User: The target is a cyclic nucleotide-binding domain-containing protein from Rhodoblastus, possibly just one domain of it.

Target sequence: MSLESDVKALARLPIFSAFEPEALKLIAFAAEPVKFGAGDVLFRNGEVSDAGFLILSGSIMLDLGHGTMDNGKIVGPGALIGELALLAPTVHPSTAIARENATTLKLPRSLIRRVLEEFPESARRAREALRQEIEKFGDELDKARRAL

Starting minibinder, 79 residues: SEKEVIEFLRKEANKIEASVQELMKSGTKEEALDFSEKNHELTKEVFELFLKTGNLSYFNIAVVILKLLQKLYKHMFLN

How does this design sit on the target?

Reply: Its second and third helices lie along a largely hydrophobic helical surface formed by target L130, I134, F137 and L141. At one end, binder D34 and E37 form salt bridges with target R145; toward the other, binder N60 meets target L87 and A88. All structures and binding effects here are computed, not measured.

User: Call the best design so far the reference, and take residues as the binder's unless marked as the target's. Does the variant with D34Y and H40N bind more tightly than the start?

Reply: No, predicted binding is essentially unchanged. Y34 only grazes target R145, giving up the salt bridge. N40 keeps the histidine's contacts with target F137 and L141 but loses its packing and backbone hydrogen bond with target I134. K44 now rests on that isoleucine, which may compensate.

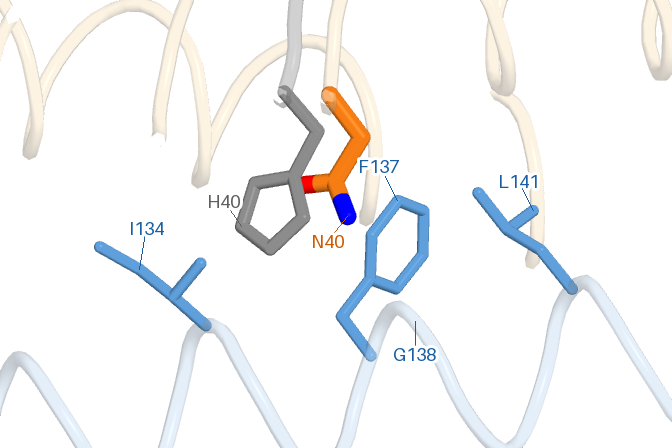
H40N beside target I134, F137, G138 and L141, with the old side chain gray, the new one orange and target residues blue. The close-ups each come from a single predicted structure, whose polar contacts are dashed; the discussion ignores those that don't recur across predictions.

User: Is the binder improved by L33Y and E37R?

Reply: It appears not; the prediction hardly moves. Y33 covers target L141, R145 and L148 as leucine does, but misses A144. R37 pairs with target D142 instead of R145, and D34 loses its bridge too. Having both charges nearby probably lets the target accept either at position 37.

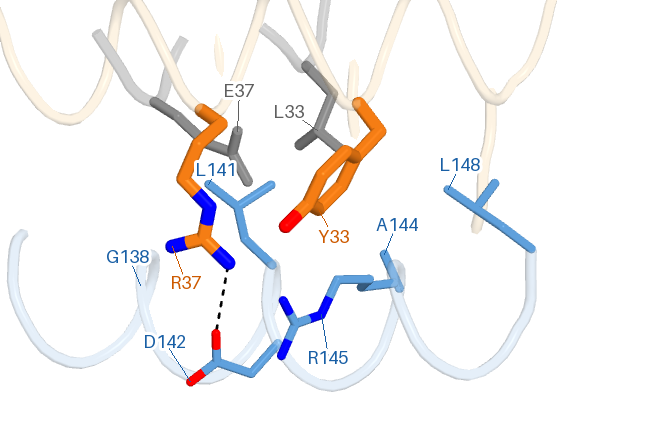
L33Y and E37R near target L141, D142, R145 and L148.

User: How should the variant with D34F and L69E rank?

Reply: Level with the reference in predicted binding. F34 cannot form a salt bridge with target R145, but E30 takes up that role. E69 lies against target F137 as leucine does, presumably using the nonpolar stem of its side chain.

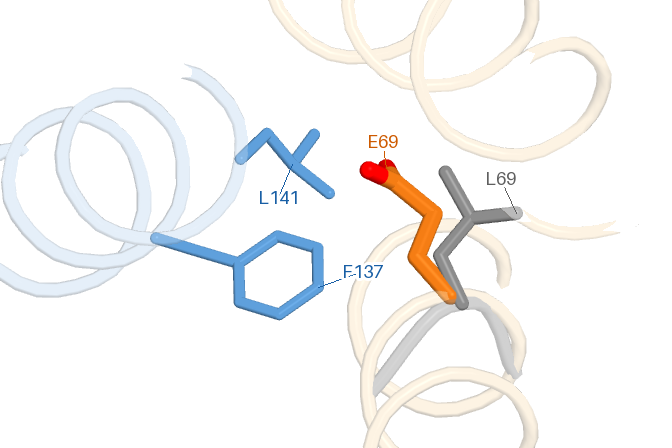
L69E near target F137 and L141, with the old binder laid onto the new pose.

User: Are F47Y and K67A likely to reinforce the interaction?

Reply: No, it is expected to stay as is. Y47 retains the ring's contacts with target R127, L130, R131 and I134 and adds a hydrogen bond to the target R127 backbone, with no net benefit for the pair. A67 gives up only glancing contact with target E83 and L84.

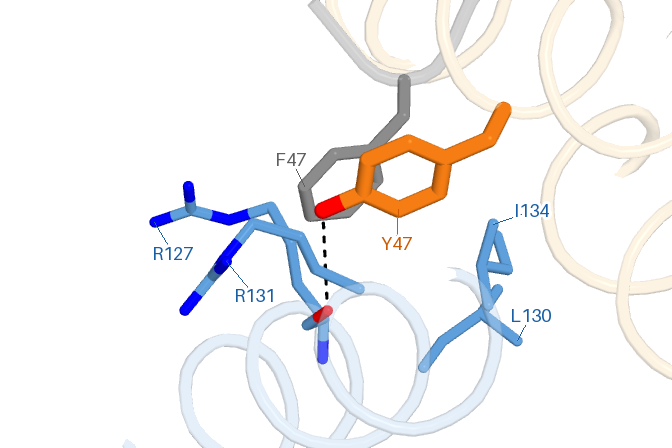
F47Y among target R127, L130, R131 and I134.

User: Does the variant with H40F and A62T lose affinity?

Reply: No, predicted affinity is preserved. F40 cannot hydrogen-bond to the target I134 backbone, but keeps the histidine's packing and reaches target G138. T62 meets target L130 more fully than alanine. These gains may offset the contacts that L33, E37 and T43 lose.

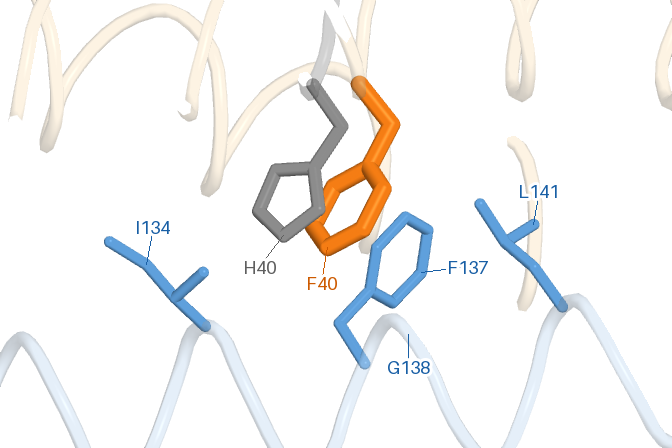
H40F beside target I134, F137, G138 and L141.

User: Do V5E and F8Y make binding tighter?

Reply: No, computed binding is much the same. Both lie in the first helix, and neither holds a lasting target contact before or after. L68 picks up target L84, to no evident effect.

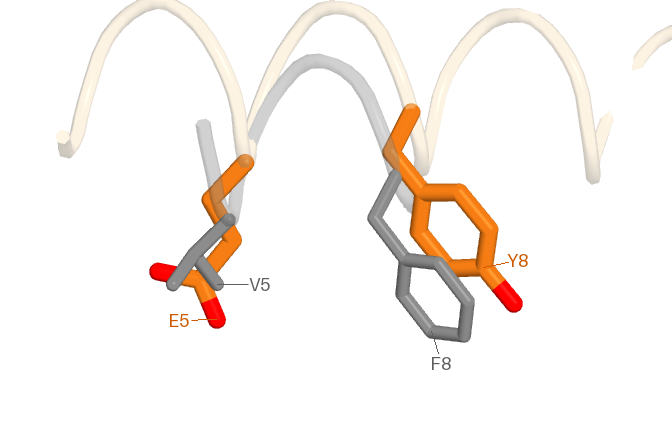
V5E and F8Y, with no target residue close enough to draw.

User: Do L33P and L66A improve the binder?

Reply: It appears not; predicted binding is far worse. In the reference, L33 rests against target L141, A144, R145 and L148, and L66 against target E133 and F137. The variant cannot be placed reliably on the target, so its contacts are unknown. Proline lacks the backbone hydrogen used in helical bonding and may distort the second helix, while alanine offers less packing surface.

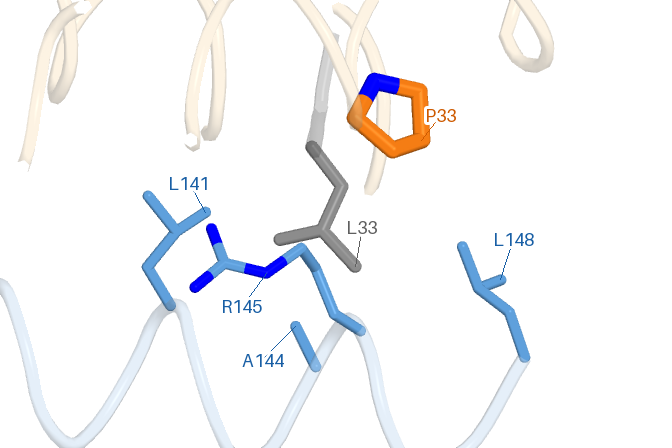
L33P with target L141, A144, R145 and L148.

User: Where does the variant with E17Q and V63A rank?

Reply: Above the reference in predicted binding, so both changes carry forward. In the first helix, E17 has no stable target contact, whereas Q17 hydrogen-bonds to the backbone of target loop residue V91. Its amide can donate a hydrogen bond, which charged glutamate cannot. A63 still touches target L130, and its smaller size may let the third helix settle closer: F59 gains target R127, while K44 and L66 gain target I134. Either change could be responsible.

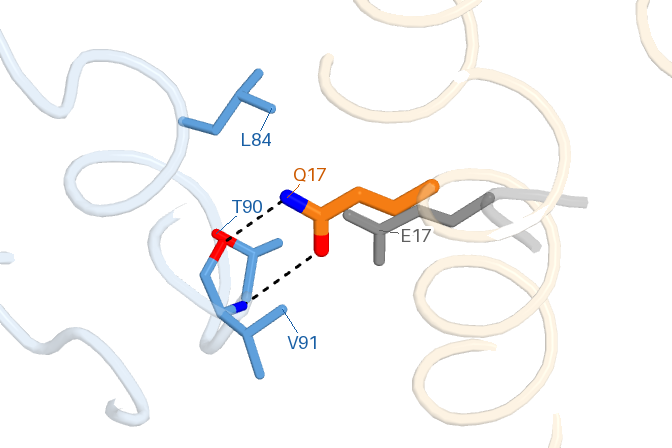
E17Q near target L84, T90 and V91.

User: Are L33M and Q70K likely to strengthen this new reference's interaction?

Reply: No, the modelled strength stays as is. M33 trades target L141 for L148, keeping target A144 and R145. K70 turns a hydrogen bond with target E133 into a salt bridge and stays against target F137. Exposed charge pairs often add little, because water competes for both partners.

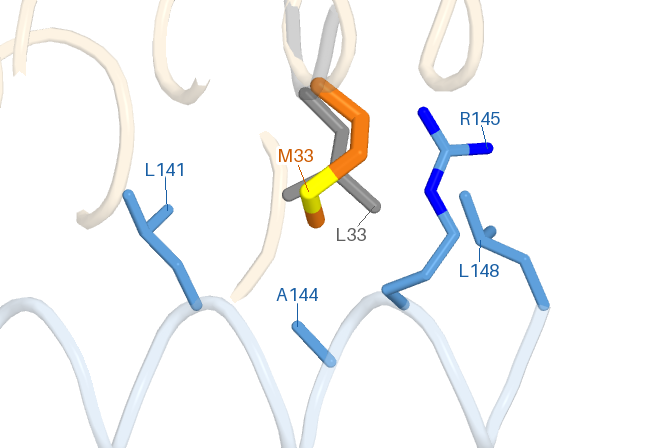
L33M beside target L141, A144, R145 and L148.

User: Do K44E and L56Y cost affinity?

Reply: No, affinity is predicted to hold. E44 largely withdraws from target I134, and Y56 leaves the leucine's place on target R113 to brush target A123 and R127. Neither original contact seems essential.

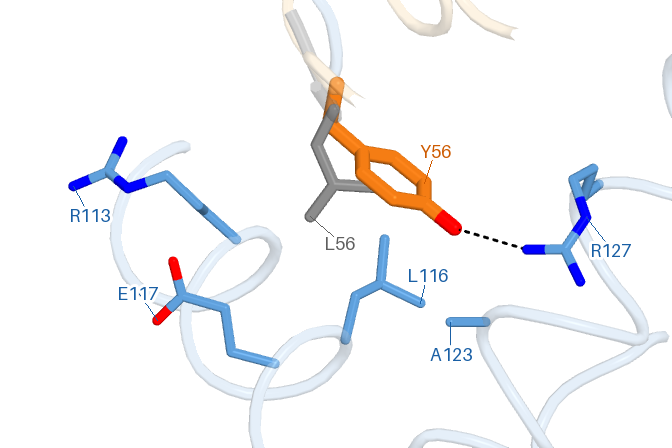
L56Y near target R113, L116, A123 and R127.

User: Does the variant with Q17R and L33F bind more tightly?

Reply: No; predicted binding is far weaker. R17 loses the hydrogen bond to target V91 and only skims target L84. F33 keeps the leucine's contacts and adds target L148, but D34 loses its bridge to target R145. New contacts from R10, F59 and N60 do not make up the difference. Since a ring at 33 is tolerated in the L33Y variant, Q17R is the likelier cause, though it is not isolated.

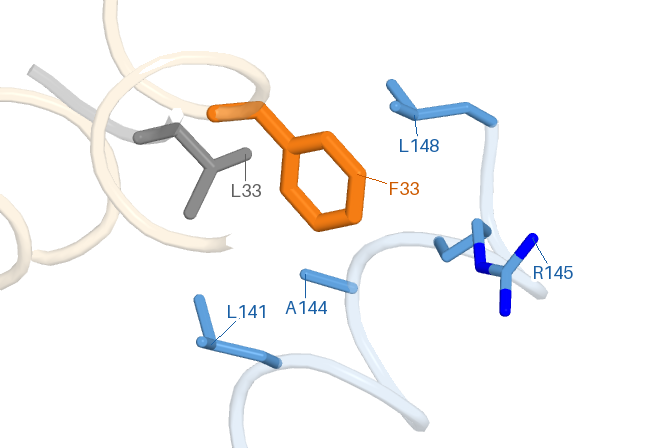
L33F beside target L141, A144, R145 and L148.

User: Is the binder better with E30R and L68M?

Reply: It appears not; modelled binding worsens. E30 lies against target L148, whereas R30 puts a positive charge near target R145. M68 loses the leucine's hold on target L84, and K67 stops packing against target E83. Repulsion and lost packing could both contribute.

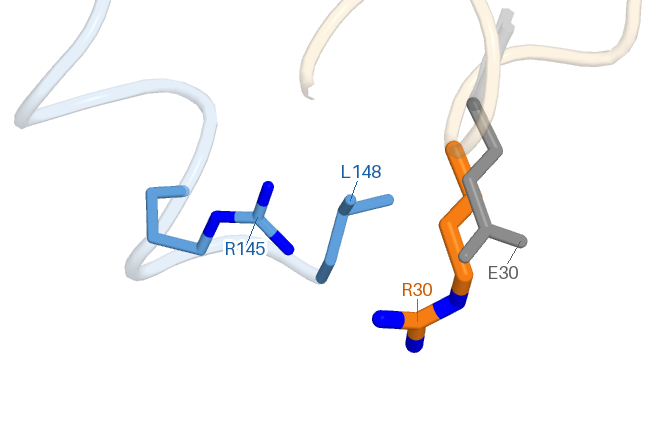
E30R near target R145 and L148.

User: How does the variant with E37Y and Y73K compare?

Reply: It is predicted to be level with the reference. Y37 replaces a salt bridge with packing on target L141 and R145 and hydrogen bonds to both and to target D142. D34 also loses its bridge, so the exchange may simply balance. K73 spans target F137 and E140 as tyrosine does.

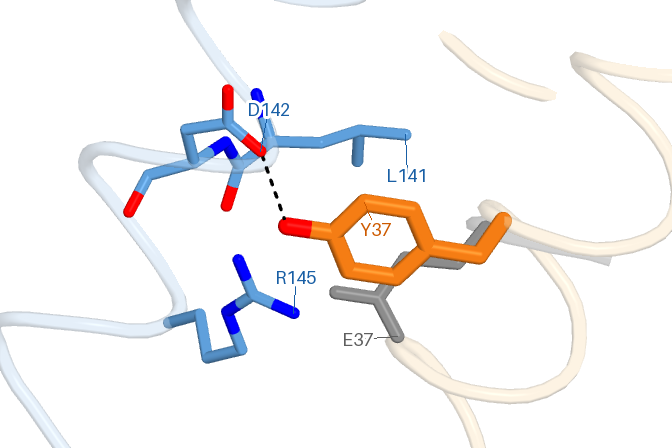
E37Y beside target L141, D142 and R145.

User: Should F59Y and L66V reinforce the interaction?

Reply: No, the prediction leaves it about the same. Y59 keeps the ring's packing and adds a hydrogen bond to the target A126 backbone. The shorter V66 retains target I134 and F137 but loses target E133, which gains contacts from K67 and Q70, perhaps compensating.

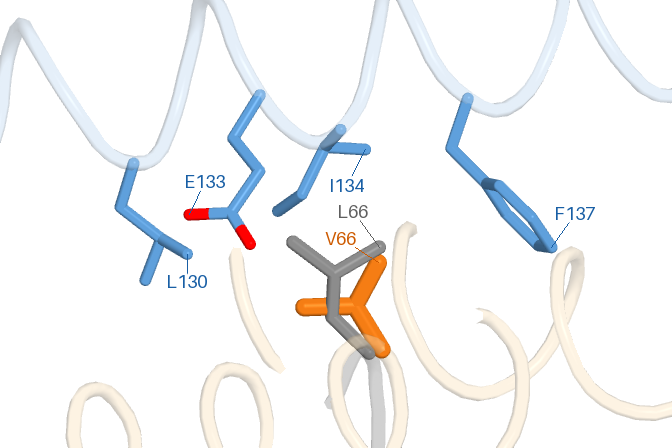
L66V among target L130, E133, I134 and F137.

User: Does the variant with L33Q and N60G lose affinity?

Reply: No, it makes a large gain in predicted affinity and becomes the reference. Q33 hydrogen-bonds to the backbone of target L141, a residue leucine only packs against, and lies along target A144, R145 and L148. G60 gives up the asparagine's packing on target L87, scarcely touching it, while A63 now reaches that leucine and L56 reaches target L116. Removing a side chain may let the third helix seat better, although this pair alone cannot assign the credit.

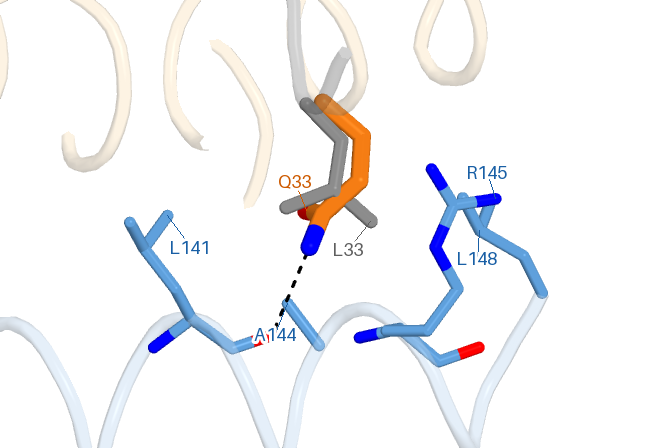
L33Q beside target L141, A144, R145 and L148.

User: Is binding tighter with V64I and L69I?

Reply: No; it is computed to be far weaker. I64 touches the same target residues as valine, L84, L87, A88 and T90, and I69 stays on target F137. Q70 loses its hydrogen bond to target E133, but the contacts hardly explain so large a drop. Extra bulk at 64 or branching near the backbone at 69 might disturb a close fit.

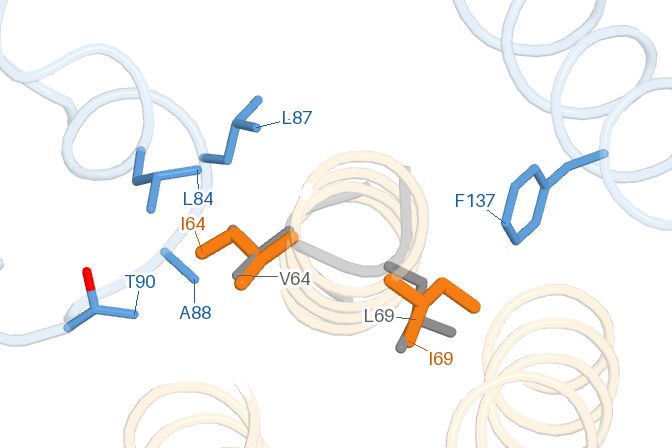
V64I and L69I with target L84, L87, A88, T90 and F137.

User: Is the design improved by Q33L and M76A?

Reply: It appears not; predicted binding is about the same. Restoring leucine swaps the hydrogen bond to target L141 for packing, and position 76 has no persistent target contact either way. This suggests the preceding gain owes more to G60 than to Q33.

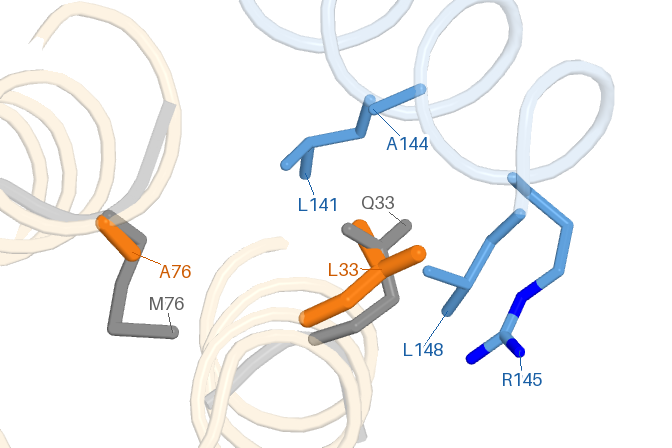
Q33L and M76A with target L141, A144, R145 and L148.

User: Where does Q33L rank when paired with F59L?

Reply: Level with the reference, by prediction. L33 again packs without the hydrogen bond. L59 keeps target L130 but loses A126, while L56 gains target E117. A smaller hydrophobic side chain seems sufficient at 59.

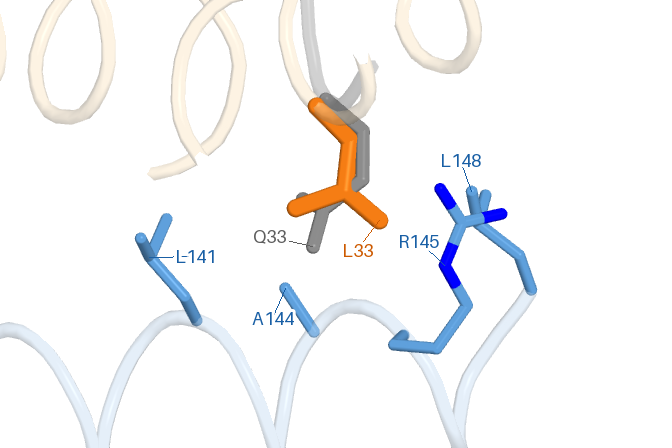
Q33L beside target L141, A144, R145 and L148.

User: Is affinity lost with L56M and L66G?

Reply: No, computed affinity is preserved. M56 only brushes target R113 and L116, where leucine packs. G66 abandons target E133, I134 and F137, and Q70 loses its hydrogen bond. The contacts do not explain this tolerance, but it points to proline as the likelier problem in the L33P and L66A variant, albeit on a different reference.

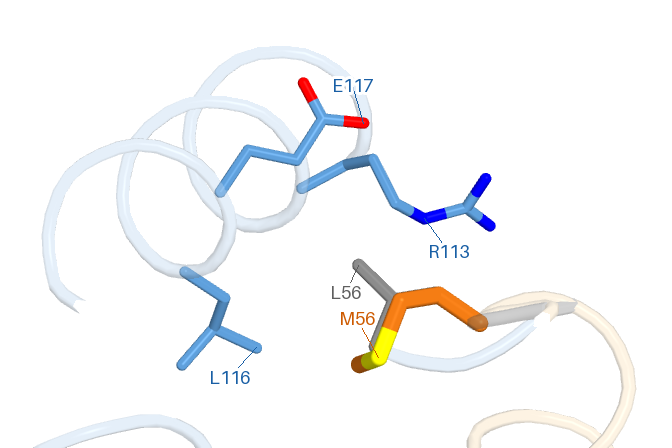
L56M near target R113, L116 and E117.

User: Which design comes out best overall?

Reply: The one carrying E17Q, L33Q, N60G and V63A. It is predicted to bind far better than the start, with a confidently modelled interface.

Final sequence: SEKEVIEFLRKEANKIQASVQELMKSGTKEEAQDFSEKNHELTKEVFELFLKTGNLSYFGIAAVILKLLQKLYKHMFLN

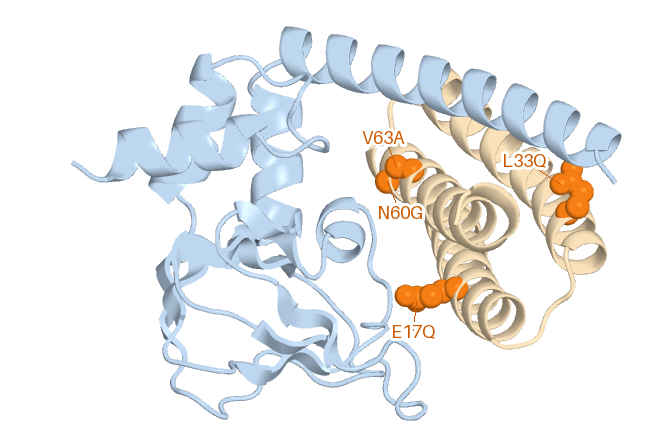
The whole final complex, target pale blue and binder pale orange, with side chains that differ from the start as orange spheres.

User: What does this target want from a binder?

Reply: The predictions favor broad packing along target L130, I134, F137 and L141, supplied by binder H40, F47, F59, L69 and Y73 and their neighbors. There is latitude here: phenylalanine or tyrosine serves at 47, a ring or leucine at 59, and several other substitutions preserve the packing.

The gains come with changes facing target L84 through V91. There the predictions favor glutamine at 17 to hydrogen-bond with the loop backbone, and small residues at 60 and 63, alongside V64 and L68. Because the changes come in pairs, these individual preferences remain inferences. Near target R145, position 33 accepts leucine, methionine, glutamine or tyrosine, and the salt bridges from 34 and 37 appear replaceable.

The combinations to avoid, on these predictions, are L33P with L66A, Q17R with L33F, E30R with L68M, and V64I with L69I. They suggest keeping the second helix intact, preserving the hydrogen bond to the loop, keeping positive charge at 30 away from target R145, and treating even conservative swaps at 64 and 69 with care.